The target is a head decoration protein from Bacillales.

Target sequence: MAESLIQTNSVTFDNLIAGHSEIVTDGITLKAGQAYLKGSVIGLTTATPKGSLVDSTKSDGTQTPYGILTEDVDATTADAPGVVYVRGEFNESKLIFGGTDTIATHKKSLRNAGIITRKTKKA

Starting nanobody binder, numbered sequentially along its chain: EVQLVESGGGLVQPGGSLRLSCAASGGNIRLYGLGWFRQAPGKEREFVAAIGWLRGRTAYADSVKGRFTISADNSKNTAYLQMNSLKPEDTAVYYCAKILDGEADDWGQGTLVTVSS

The two are predicted to dock like this:
Amino acid sequence: MAESLIQTNSVTFDNLIAGHSEIVTDGITLKAGQAYLKGSVIGLTTATPKGSLVDSTKSDGTQTPYGILTEDVDATTADAPGVVYVRGEFNESKLIFGGTDTIATHKKSLRNAGIITRKTKKA
Amino acid sequence: EVQLVESGGGLVQPGGSLRLSCAASGGNIRLYGLGWFRQAPGKEREFVAAIGWLRGRTAYADSVKGRFTISADNSKNTAYLQMNSLKPEDTAVYYCAKILDGEADDWGQGTLVTVSS
């Protein structure tokens, strides 16, 4: 059992997290063939669940967001483990999408997945 | 819309060494990988080596492991293929390509490597 969900009430120093709501994470496998940056919005393939950048032009399951990547992961040459936020509040200007997608493409589906996105006042 | 430019090919004797360069521009360089492929006359293009720009993770074809080393200089957006202990079987046109979402594309023009006495 994790000895601490940690972070307590402190404001995040990480420009990706934009609020004080409970943050929930999940471990995933990121699909080989590229790197993925912190803040990448990840969808999972339906057949064998592997994560890649969400892309609304796909039909393999990755067209729908699953979570937001917590740290950079290099899966260029092989599948690699990653951790995504699956609940929380996040700075929408720090999110990264596949293809030509934007926050407008995915804001509703992120909310449906329990992921709130907002602009921070902090700039 | 990644543009890739190979250089460094040439004629070299068996047992010799050669270093290829692939300069990249365009796209989000932190996301894609860079792969080297080669095509000998009359043969299909085959994978040689790949590297991720983010962490420098590498992969090699079995036929070149221990002899070739791929590396990257992120400050110059350039990947290198150091080819040592060259054999006549390494003769080919060497291409670099962008690797994104598991697909190789945006191929460079190729650079010829000839290993011959």
């Amino acid at each position: 059992m994790a000895e601490s969900l940690i972070q307590t009430n402190s404001v995040t120093f990480d420009n990706l997290i934009a609020g004080h709501s409970e943050i929930v994470t999940d471990g995933i496998t990121l699909k080989a063939g590229q790197a993925y940056l912190k803040g990448s919005v990840i969808g999972l393939t339906t057949a064998t669940p592997k994560g890649s950048l969400v892309d609304s032009t796909k039909s393999d399951g990755t067209q729908t967001p699953y979570g937001i990547l917590t740290e950079d992961v290099d899966a260029t040459t092989a599948d690699a483990p990653g951790v995504v936020y699956v609940r929380g509040e996040f700075n929408e200007s720090k999110l990264i999408f596949g293809g030509t997608d934007t926050i407008a493409t995915h804001k509703k589906s992120l909310r449906n997945a329990g992921i709130i996105t907002r602009k921070t006042k902090k700039a | 819309e990644v543009q890739l430019v190979e250089s460094g090919g040439g004629l070299v004797q068996p047992g010799g060494s050669l270093r290829l360069s692939c300069a990249a521009s365009g796209g989000n360089i932190r996301l894609y990988g860079l792969g080297w492929f080669r095509q000998a006359p009359g043969k299909e293009r085959e994978f040689v080596a790949a590297i991720g720009w983010l962490r420098g993770r590498t992969a090699y074809a079995d036929s070149v492991k221990g002899r070739f080393t791929i590396s990257a200089d992120n400050s110059k957006n350039t990947a290198y293929l150091q080819m040592n202990s060259l054999k006549p079987e390494d003769t080919a046109v060497y291409y670099c390509a962008k690797i994104l979402d598991g697909e190789a594309d945006d191929w460079g023009q190729g650079t010829l490597v000839t290993v011959s006495s």

Every structure and outcome here is a model's prediction, and none has been checked by experiment.

## Mutant 1: Gly33→Ala

The binder's Gly33, in CDR1, just grazes target Thr76. Is any binding benefit expected from Gly33→Ala?

Prediction: None. It is a liability, and the starting design remains the parent. The model cannot place this mutant reliably on the target. Even a methyl group may crowd this spot, or the loop may need a backbone shape that glycine adopts most easily.

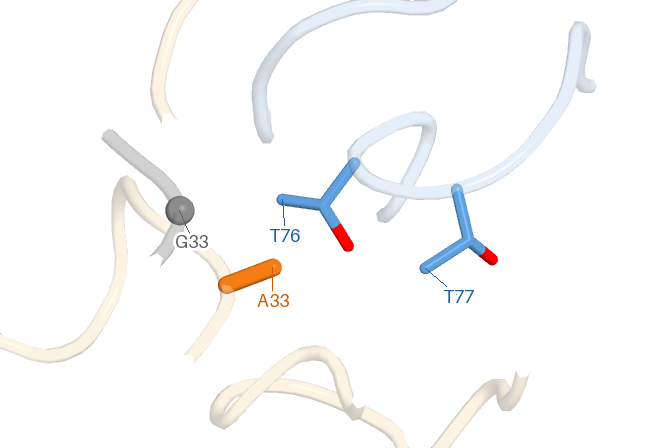
Gly33→Ala beside target Thr76 and Thr77, with the old side chain in gray, the new one in orange and target residues in blue. These views use one predicted model apiece and draw its polar contacts as dashes; only those that persist from model to model count as bonds in the text.

## Mutant 2: Leu54→Phe and Leu100→Asn

The binder's Leu54, in CDR2, rests against target Ala35, Leu37, Asp72 and Asp74, while its Leu100, in CDR3, lies against target Gln34. What is your best estimate: do Leu54→Phe and Leu100→Asn strengthen, weaken or preserve binding?

Prediction: They weaken it greatly, by this estimate, so the parent stays. No dependable binding mode emerges. A rigid ring may fit poorly where leucine sat, and asparagine gives up nonpolar surface, but either change could be responsible.

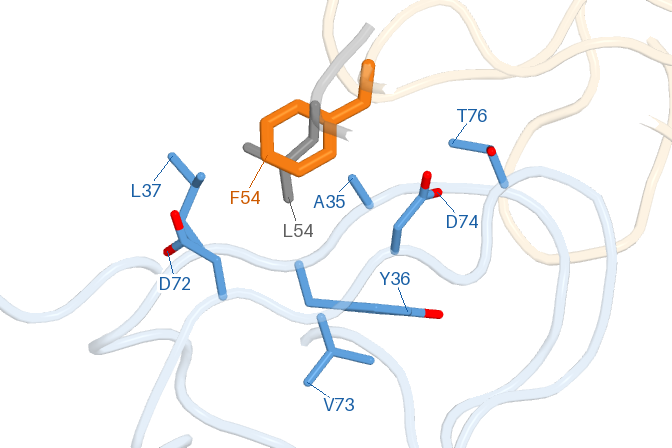
Leu54→Phe among target Ala35, Leu37, Asp72 and Asp74.

## Mutant 3: Leu31→Trp and Gly52→Asn

In CDR1, the binder's Leu31 touches target Leu37 and makes a backbone-to-backbone hydrogen bond with target Ala35. Its Gly52, in CDR2, brushes target Asp74 and Thr76. Are Leu31→Trp and Gly52→Asn likely to improve, impair or maintain binding?

Prediction: They likely impair it severely, and neither is kept. The mutant's position on the target is uncertain. Both substitutions add bulk close to the target, so crowding at one or both sites is plausible.

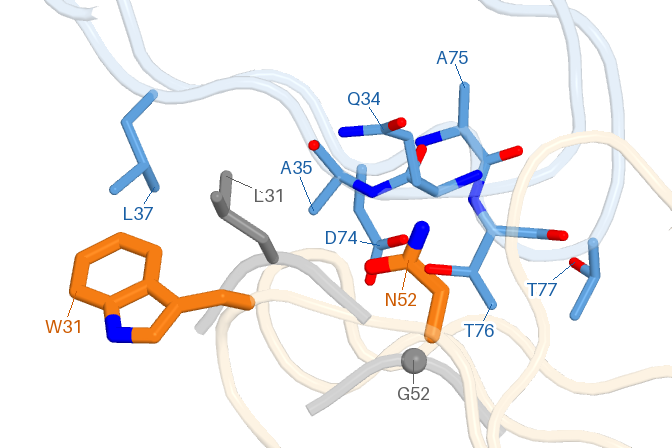
Leu31→Trp and Gly52→Asn laid onto the parent's pose, near target Ala35, Leu37, Asp74 and Thr76.

## Mutant 4: Leu31→Val and Arg55→Ser

The binder's Leu31 meets target Ala35 and Leu37. Its Arg55, in CDR2, leans on target Asp74 and hydrogen-bonds to it through the binder's backbone. True or false: with Leu31→Val and Arg55→Ser, mutant and parent should bind about equally?

Prediction: False; the mutant is predicted to bind far better and becomes the parent. Val31 keeps leucine's contacts and also touches target Gln34. Ser55 keeps arginine's and adds a side-chain hydrogen bond to target Asp74, although binder Arg57 stops resting on that aspartate. A short hydroxyl seems well matched to the carboxylate, but the credit cannot be divided between the substitutions.

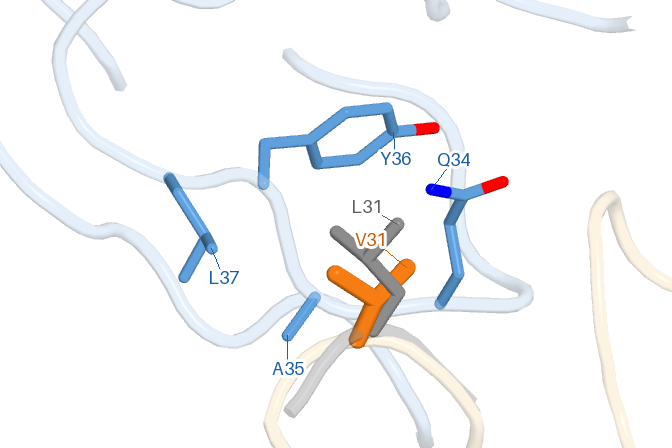
Leu31→Val beside target Gln34, Ala35, Tyr36 and Leu37.

## Mutant 5: Arg30→Trp

The binder's Arg30, in CDR1, lies against target Leu37 and forms a salt bridge with target Asp72. How would you rate the likely effect of Arg30→Trp on binding?

Prediction: Very harmful, most likely, so arginine stays. Trp30 loses both interactions and only skims target Ala35. Arginine probably suits this site because it offers a hydrocarbon stem to the leucine and a positive tip to the aspartate.

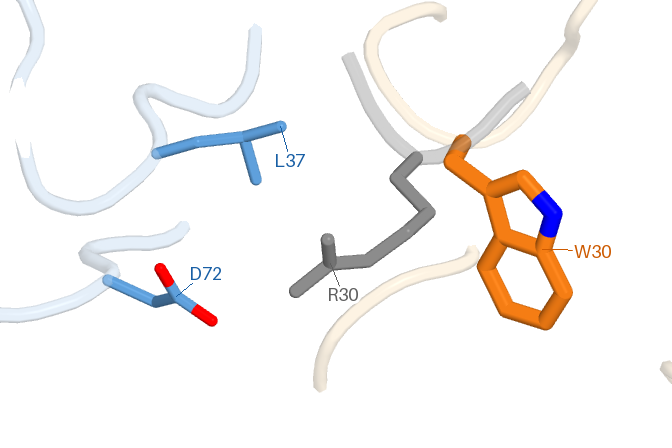
Arg30→Trp near target Leu37 and Asp72.

## Mutant 6: Gly33→Pro and Leu100→Pro

The binder's Gly33 sits at the edge of target Thr76, and its Leu100 contacts target Gln34. What happens to predicted binding with Gly33→Pro and Leu100→Pro?

Prediction: It gets much weaker, and the parent is unchanged. The model finds no convincing complex. Proline restricts the backbone and removes its amide hydrogen, which could distort either loop.

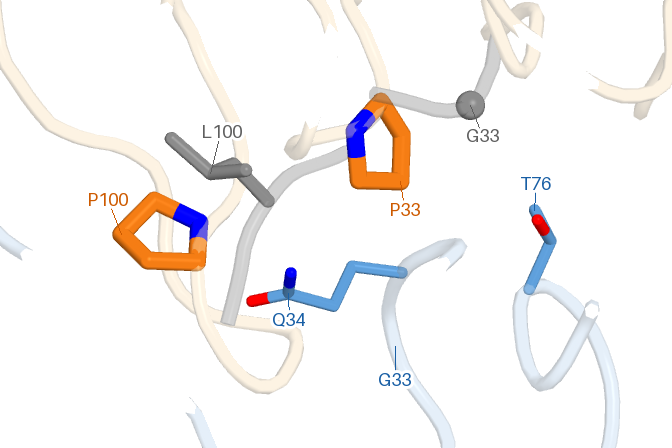
Leu100→Pro and Gly33→Pro with target Gly33, Gln34 and Thr76.

## Mutant 7: Ala59→Pro

The binder's Ala59, in CDR2, sits against target Thr77. Should we expect any binding benefit from Ala59→Pro?

Prediction: None. It is a serious liability, and alanine is retained. No reliable placement is found. Proline may disturb the binder strand that presents this small side chain to the threonine.

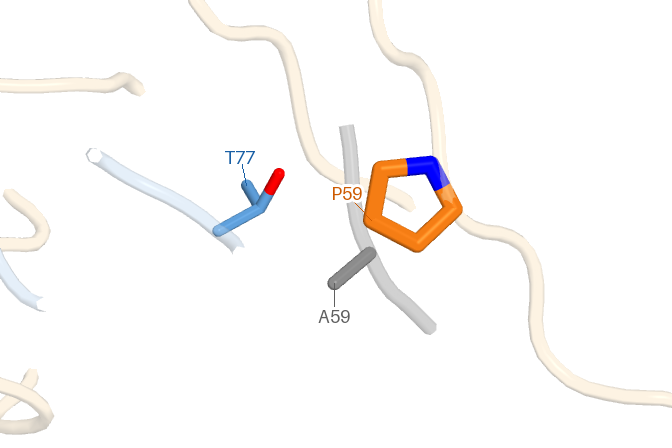
Ala59→Pro next to target Thr77.

## Mutant 8: Leu54→Ser

In the present parent, binder Leu54 nestles against target Ala35 and Asp74. By your estimate, does Leu54→Ser strengthen, weaken or preserve binding?

Prediction: It weakens it sharply, by this estimate, and is dropped. The complex becomes uncertain. Serine is probably too small and polar to fill the space leucine occupies between these target loops.

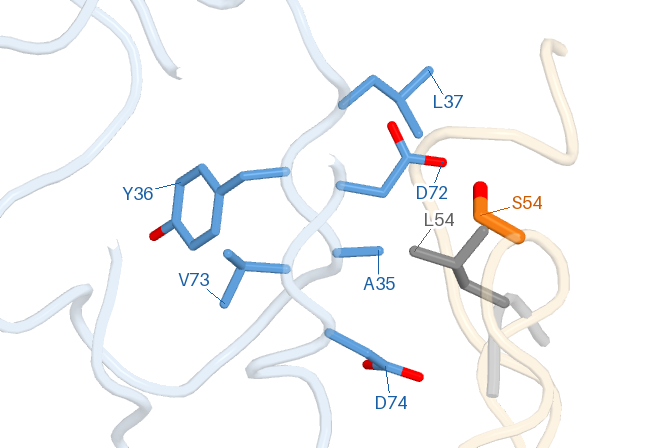
Leu54→Ser among target Ala35, Leu37, Asp72 and Asp74.

## Mutant 9: Val31→Ser and Leu100→Tyr

The binder's Val31 touches target Gln34 and Leu37 and shares a backbone hydrogen bond with target Ala35. Its Leu100 also touches Gln34. Would you expect Val31→Ser and Leu100→Tyr to improve, impair or maintain binding?

Prediction: They likely impair it, so the parent stands. Ser31 preserves the backbone bond but loses valine's packing, while Tyr100 still reaches target Gln34. The missing nonpolar contact is a plausible cause, though tyrosine may contribute.

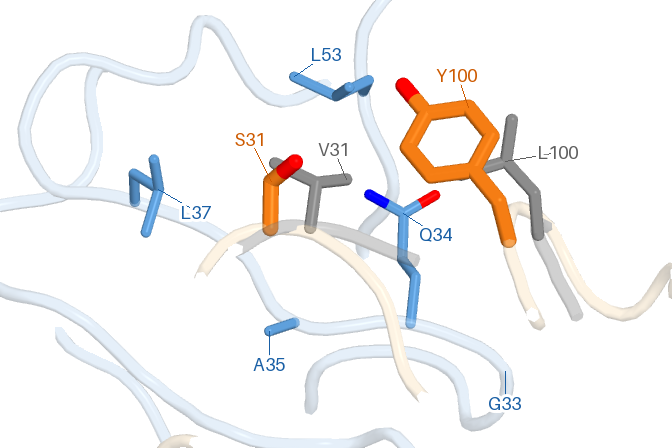
Val31→Ser and Leu100→Tyr near target Gln34, Ala35 and Leu37.

## Mutant 10: Trp53→Phe

The binder's Trp53, in CDR2, has no consistent contact with the target. True or false: the Trp53→Phe mutant and the parent should bind about equally?

Prediction: False; the mutant is predicted to bind better and is the new parent. Phe53 makes no consistent contact either, but binder Arg57 again rests on target Asp74. The smaller ring may let CDR2 settle differently, an indirect effect that the contacts do not establish.

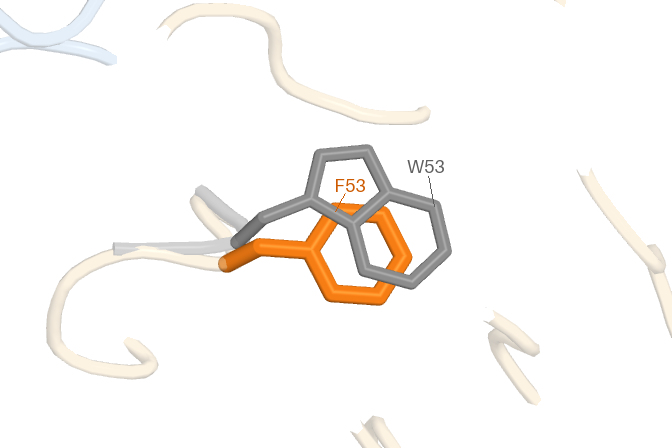
Trp53→Phe, with no target residue close enough to be drawn.

## Mutant 11: Gly33→Arg

The binder's Gly33 makes only glancing contact with target Thr76. How would you rate Gly33→Arg for predicted binding?

Prediction: Very harmful, most likely, and glycine stays. Arg33 lies against target Thr76 and Thr77, and binder Leu54 gains contact with target Asp72. However, binder Ser55 loses its backbone hydrogen bond to target Asp74, and binder Arg57 loses both its bond and its packing there. The long side chain seems to win contacts by displacing more valuable ones.

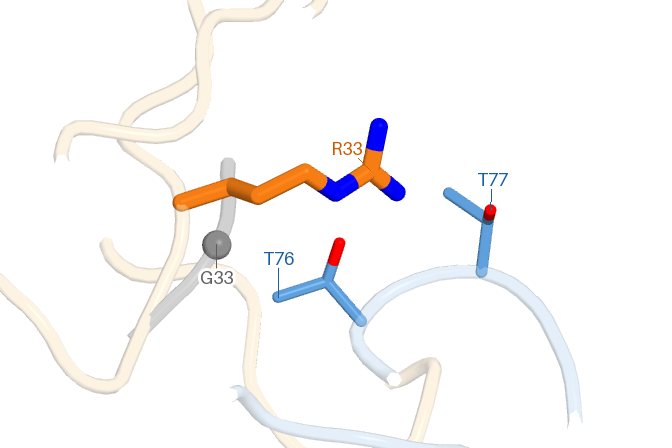
Gly33→Arg beside target Thr76 and Thr77.

## Mutant 12: Leu34→Ile and Thr58→Asn

The binder's Leu34, in CDR1, makes no lasting target contact. Its Thr58, in CDR2, hydrogen-bonds through its backbone to target Thr77. What happens to predicted binding if we go with Leu34→Ile and Thr58→Asn?

Prediction: It improves, and both substitutions pass into the parent. Ile34 also lacks a lasting contact, and Asn58 merely brushes target Thr77. Binder Arg57, though, now touches target Ala78 and hydrogen-bonds to the backbones of Ala78 and Asp79. This wider reach may outweigh the lost bond, and either substitution could have enabled it.

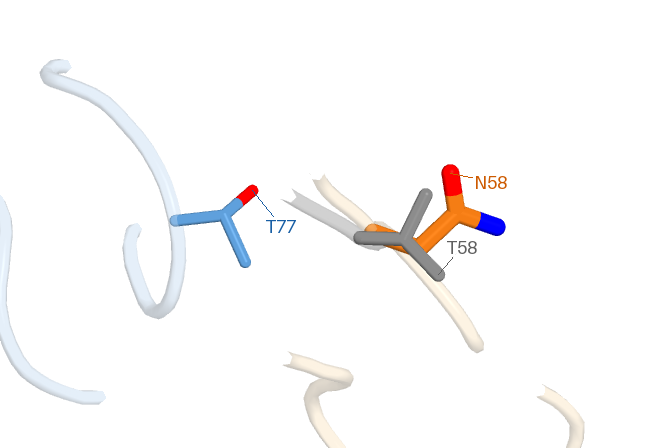
Thr58→Asn next to target Thr77.

## Mutant 13: Gly52→Arg and Asp101→Glu

The binder's Gly52 lightly touches target Asp74 and Thr76. In CDR3, its Asp101 makes backbone hydrogen bonds to target Gly33 and Gln34 and a salt bridge with target Lys58. Is any binding benefit expected from Gly52→Arg and Asp101→Glu?

Prediction: None. Together they are a major liability, so the parent holds. The model settles on no trustworthy arrangement. Arginine may not fit where glycine did, and glutamate, despite keeping the charge, may be too long.

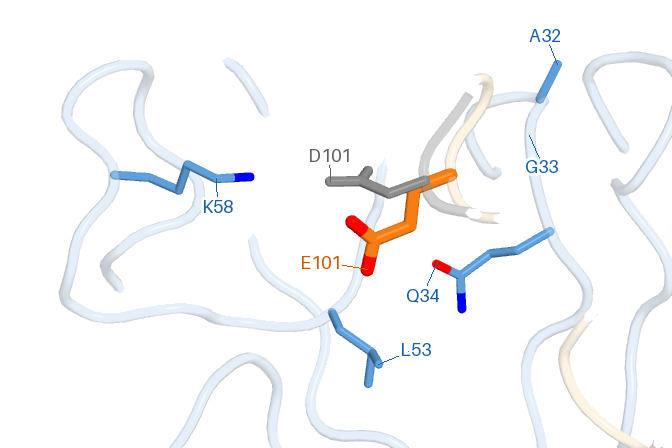
Asp101→Glu laid onto the parent's pose, near target Gly33, Gln34 and Lys58.

## Mutant 14: Arg30→Tyr and Arg57→Leu

The binder's Arg30 contacts target Leu37 and pairs with target Asp72. Its Arg57, in CDR2, lies along target Asp74 and Ala78 and hydrogen-bonds to their backbones and that of Asp79. What is your estimate: do Arg30→Tyr and Arg57→Leu strengthen, weaken or preserve binding?

Prediction: They weaken it greatly, by this estimate, and both arginines stay. The binder shifts on the target. Tyr30 only grazes target Ala35 and Leu37, while Leu57 touches target Asp74 and Ala75 without hydrogen bonding. Losing positive charge and hydrogen-bond donors against this acidic surface probably explains the result.

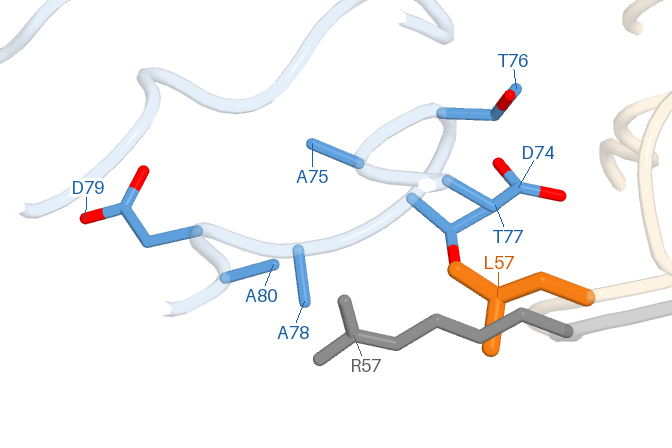
Arg57→Leu along the target loop carrying Asp74, Ala75, Ala78 and Asp79.

## Mutant 15: Gly33→Leu

The binder's Gly33 still just grazes target Thr76. Is Gly33→Leu likely to improve, impair or maintain binding?

Prediction: It likely impairs it severely and is not kept. The mutant cannot be placed with confidence. Alanine and arginine also fare worse here, suggesting that the position needs glycine's small size or backbone freedom.

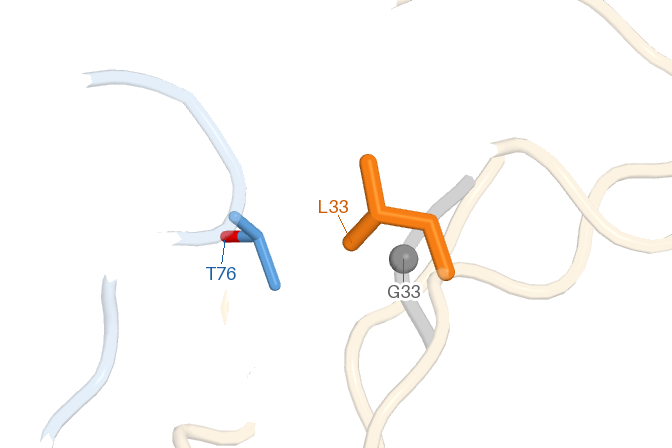
Gly33→Leu beside target Thr76.

## Mutant 16: Val31→Ala

The binder's Val31 lies against target Gln34 and Leu37, its backbone bonded to target Ala35. True or false: the Val31→Ala mutant and the parent should bind about equally?

Prediction: False; the mutant is predicted to bind worse, so valine stays. Ala31 keeps the backbone bond but loses the packing, and a new contact between binder Leu54 and target Leu37 does not compensate. As with serine, the side chain seems too short.

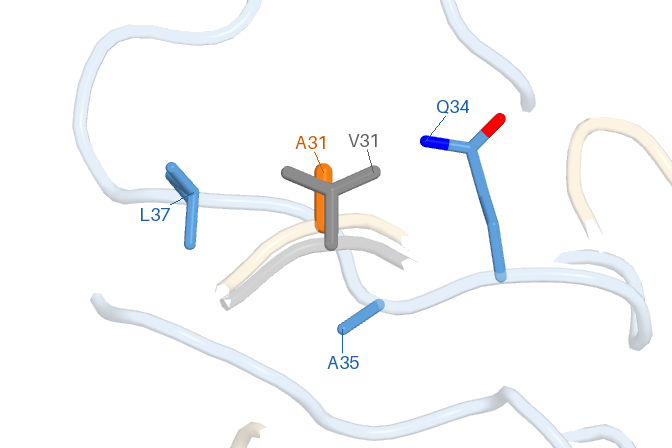
Val31→Ala near target Gln34, Ala35 and Leu37.

## Mutant 17: Leu54→His

The binder's Leu54 fits against target Ala35 and Asp74. How would you rate the expected effect of Leu54→His on binding?

Prediction: Very harmful, most likely, and leucine is retained. No well-defined complex results. Taken with the serine and phenylalanine mutants, this suggests a site suited to a medium-sized aliphatic side chain.

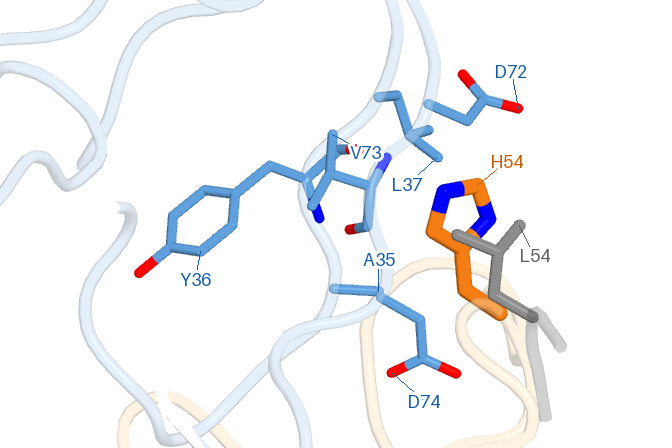
Leu54→His laid onto the parent's pose, among target Ala35, Leu37, Asp72 and Asp74.

## Mutant 18: Asn28→Asp and Ser55→Arg

The binder's Asn28, in CDR1, skims target Leu37. Its Ser55 touches target Asp74 and hydrogen-bonds to it through both backbone and side chain. What happens to predicted binding with Asn28→Asp and Ser55→Arg?

Prediction: It gets much weaker, and the parent remains. The placement becomes unreliable. Arginine removes serine's hydroxyl, but the starting design accommodated it, so the new negative charge at binder position 28 may also matter.

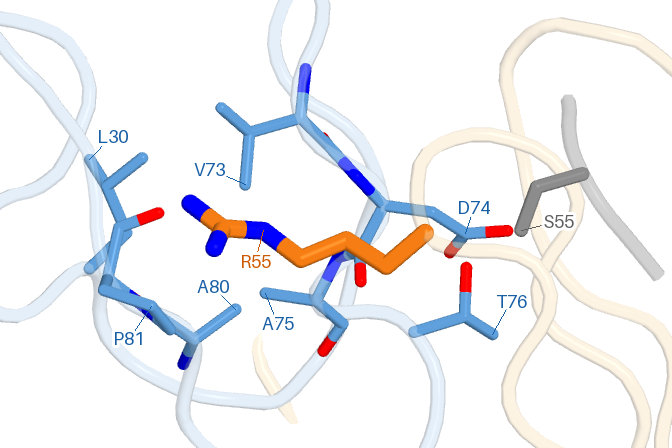
Ser55→Arg laid onto the parent's pose, near target Val73, Asp74, Ala75 and Thr76.

## Mutant 19: Ser55→His and Gly102→Leu

The binder's Ser55 hydrogen-bonds to target Asp74, and its Gly102, in CDR3, makes a backbone-to-backbone bond with target Gly33. Should we expect any binding benefit from Ser55→His and Gly102→Leu?

Prediction: None. The pair is a large liability and is discarded. His55 touches target Asp72 and Asp74 and keeps the backbone bond, but loses the side-chain one. Leu102 trades its hydrogen bond for packing against target Ala32 and Gly33. Binder Arg57 and Asn58 gain backbone bonds to target Asp74 and Thr77, respectively. Yet binder Ile99 leaves target Gly33, and binder Asp101 loses its links to target Gln34 and Lys58. The loosened CDR3 may account for much of the loss, though neither substitution is tested alone.

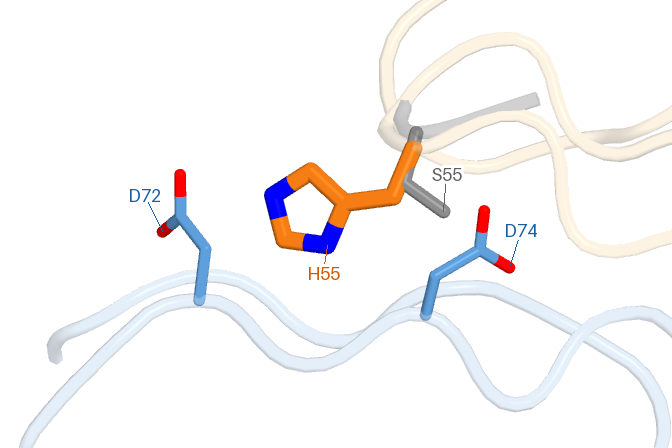
Ser55→His beside target Asp72 and Asp74.

## What this target wants

The best design overall is mutant 12, which carries Leu31→Val, Leu34→Ile, Trp53→Phe, Arg55→Ser and Thr58→Asn. It is predicted to bind far better than the starting design, with a confidently modelled interface.

Final sequence: EVQLVESGGGLVQPGGSLRLSCAASGGNIRVYGIGWFRQAPGKEREFVAAIGFLSGRNAYADSVKGRFTISADNSKNTAYLQMNSLKPEDTAVYYCAKILDGEADDWGQGTLVTVSS

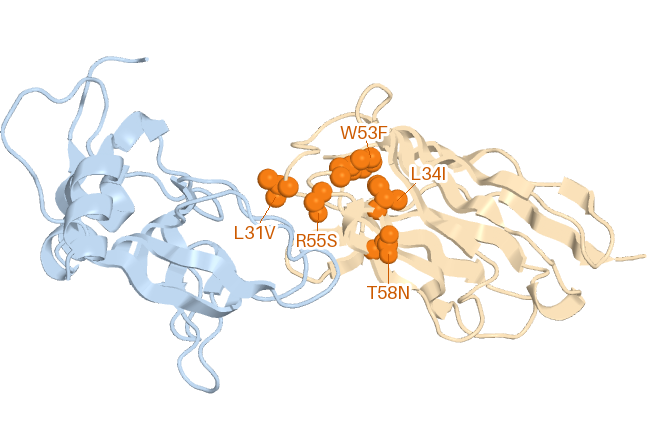
The final complex, with the target in pale blue, the binder in pale orange and side chains that differ from the start as orange spheres.

The predictions favor a binder that grips two target stretches, Gly33 to Leu37 and Asp72 to Asp79. In CDR1, they favor Arg30 to pair with target Asp72, and a compact nonpolar residue such as Val31 against target Gln34 and Leu37. In CDR2, they favor aliphatic Leu54 between target Ala35 and Asp74, a short hydroxyl at position 55 for Asp74, Arg57 to bond with the target's loop backbone, and small Ala59 against target Thr77. Binder Phe53, and Ile34 with Asn58, appear to help indirectly.

In CDR3, the favored designs keep Ile99 through Gly102 along target Gly33 and Gln34, with Asp101 reaching target Lys58. The evidence here, as for binder positions 52, 55 and 57, comes from paired substitutions and is less certain.

The predictions argue against replacing binder Gly33, and probably Gly52 or Gly102. They also disfavor aromatics at binder position 30, very short side chains at 31, polar or ring-shaped ones at 54, and proline at 59. Above all, they disfavor adding bulk at the expense of existing hydrogen bonds and salt bridges.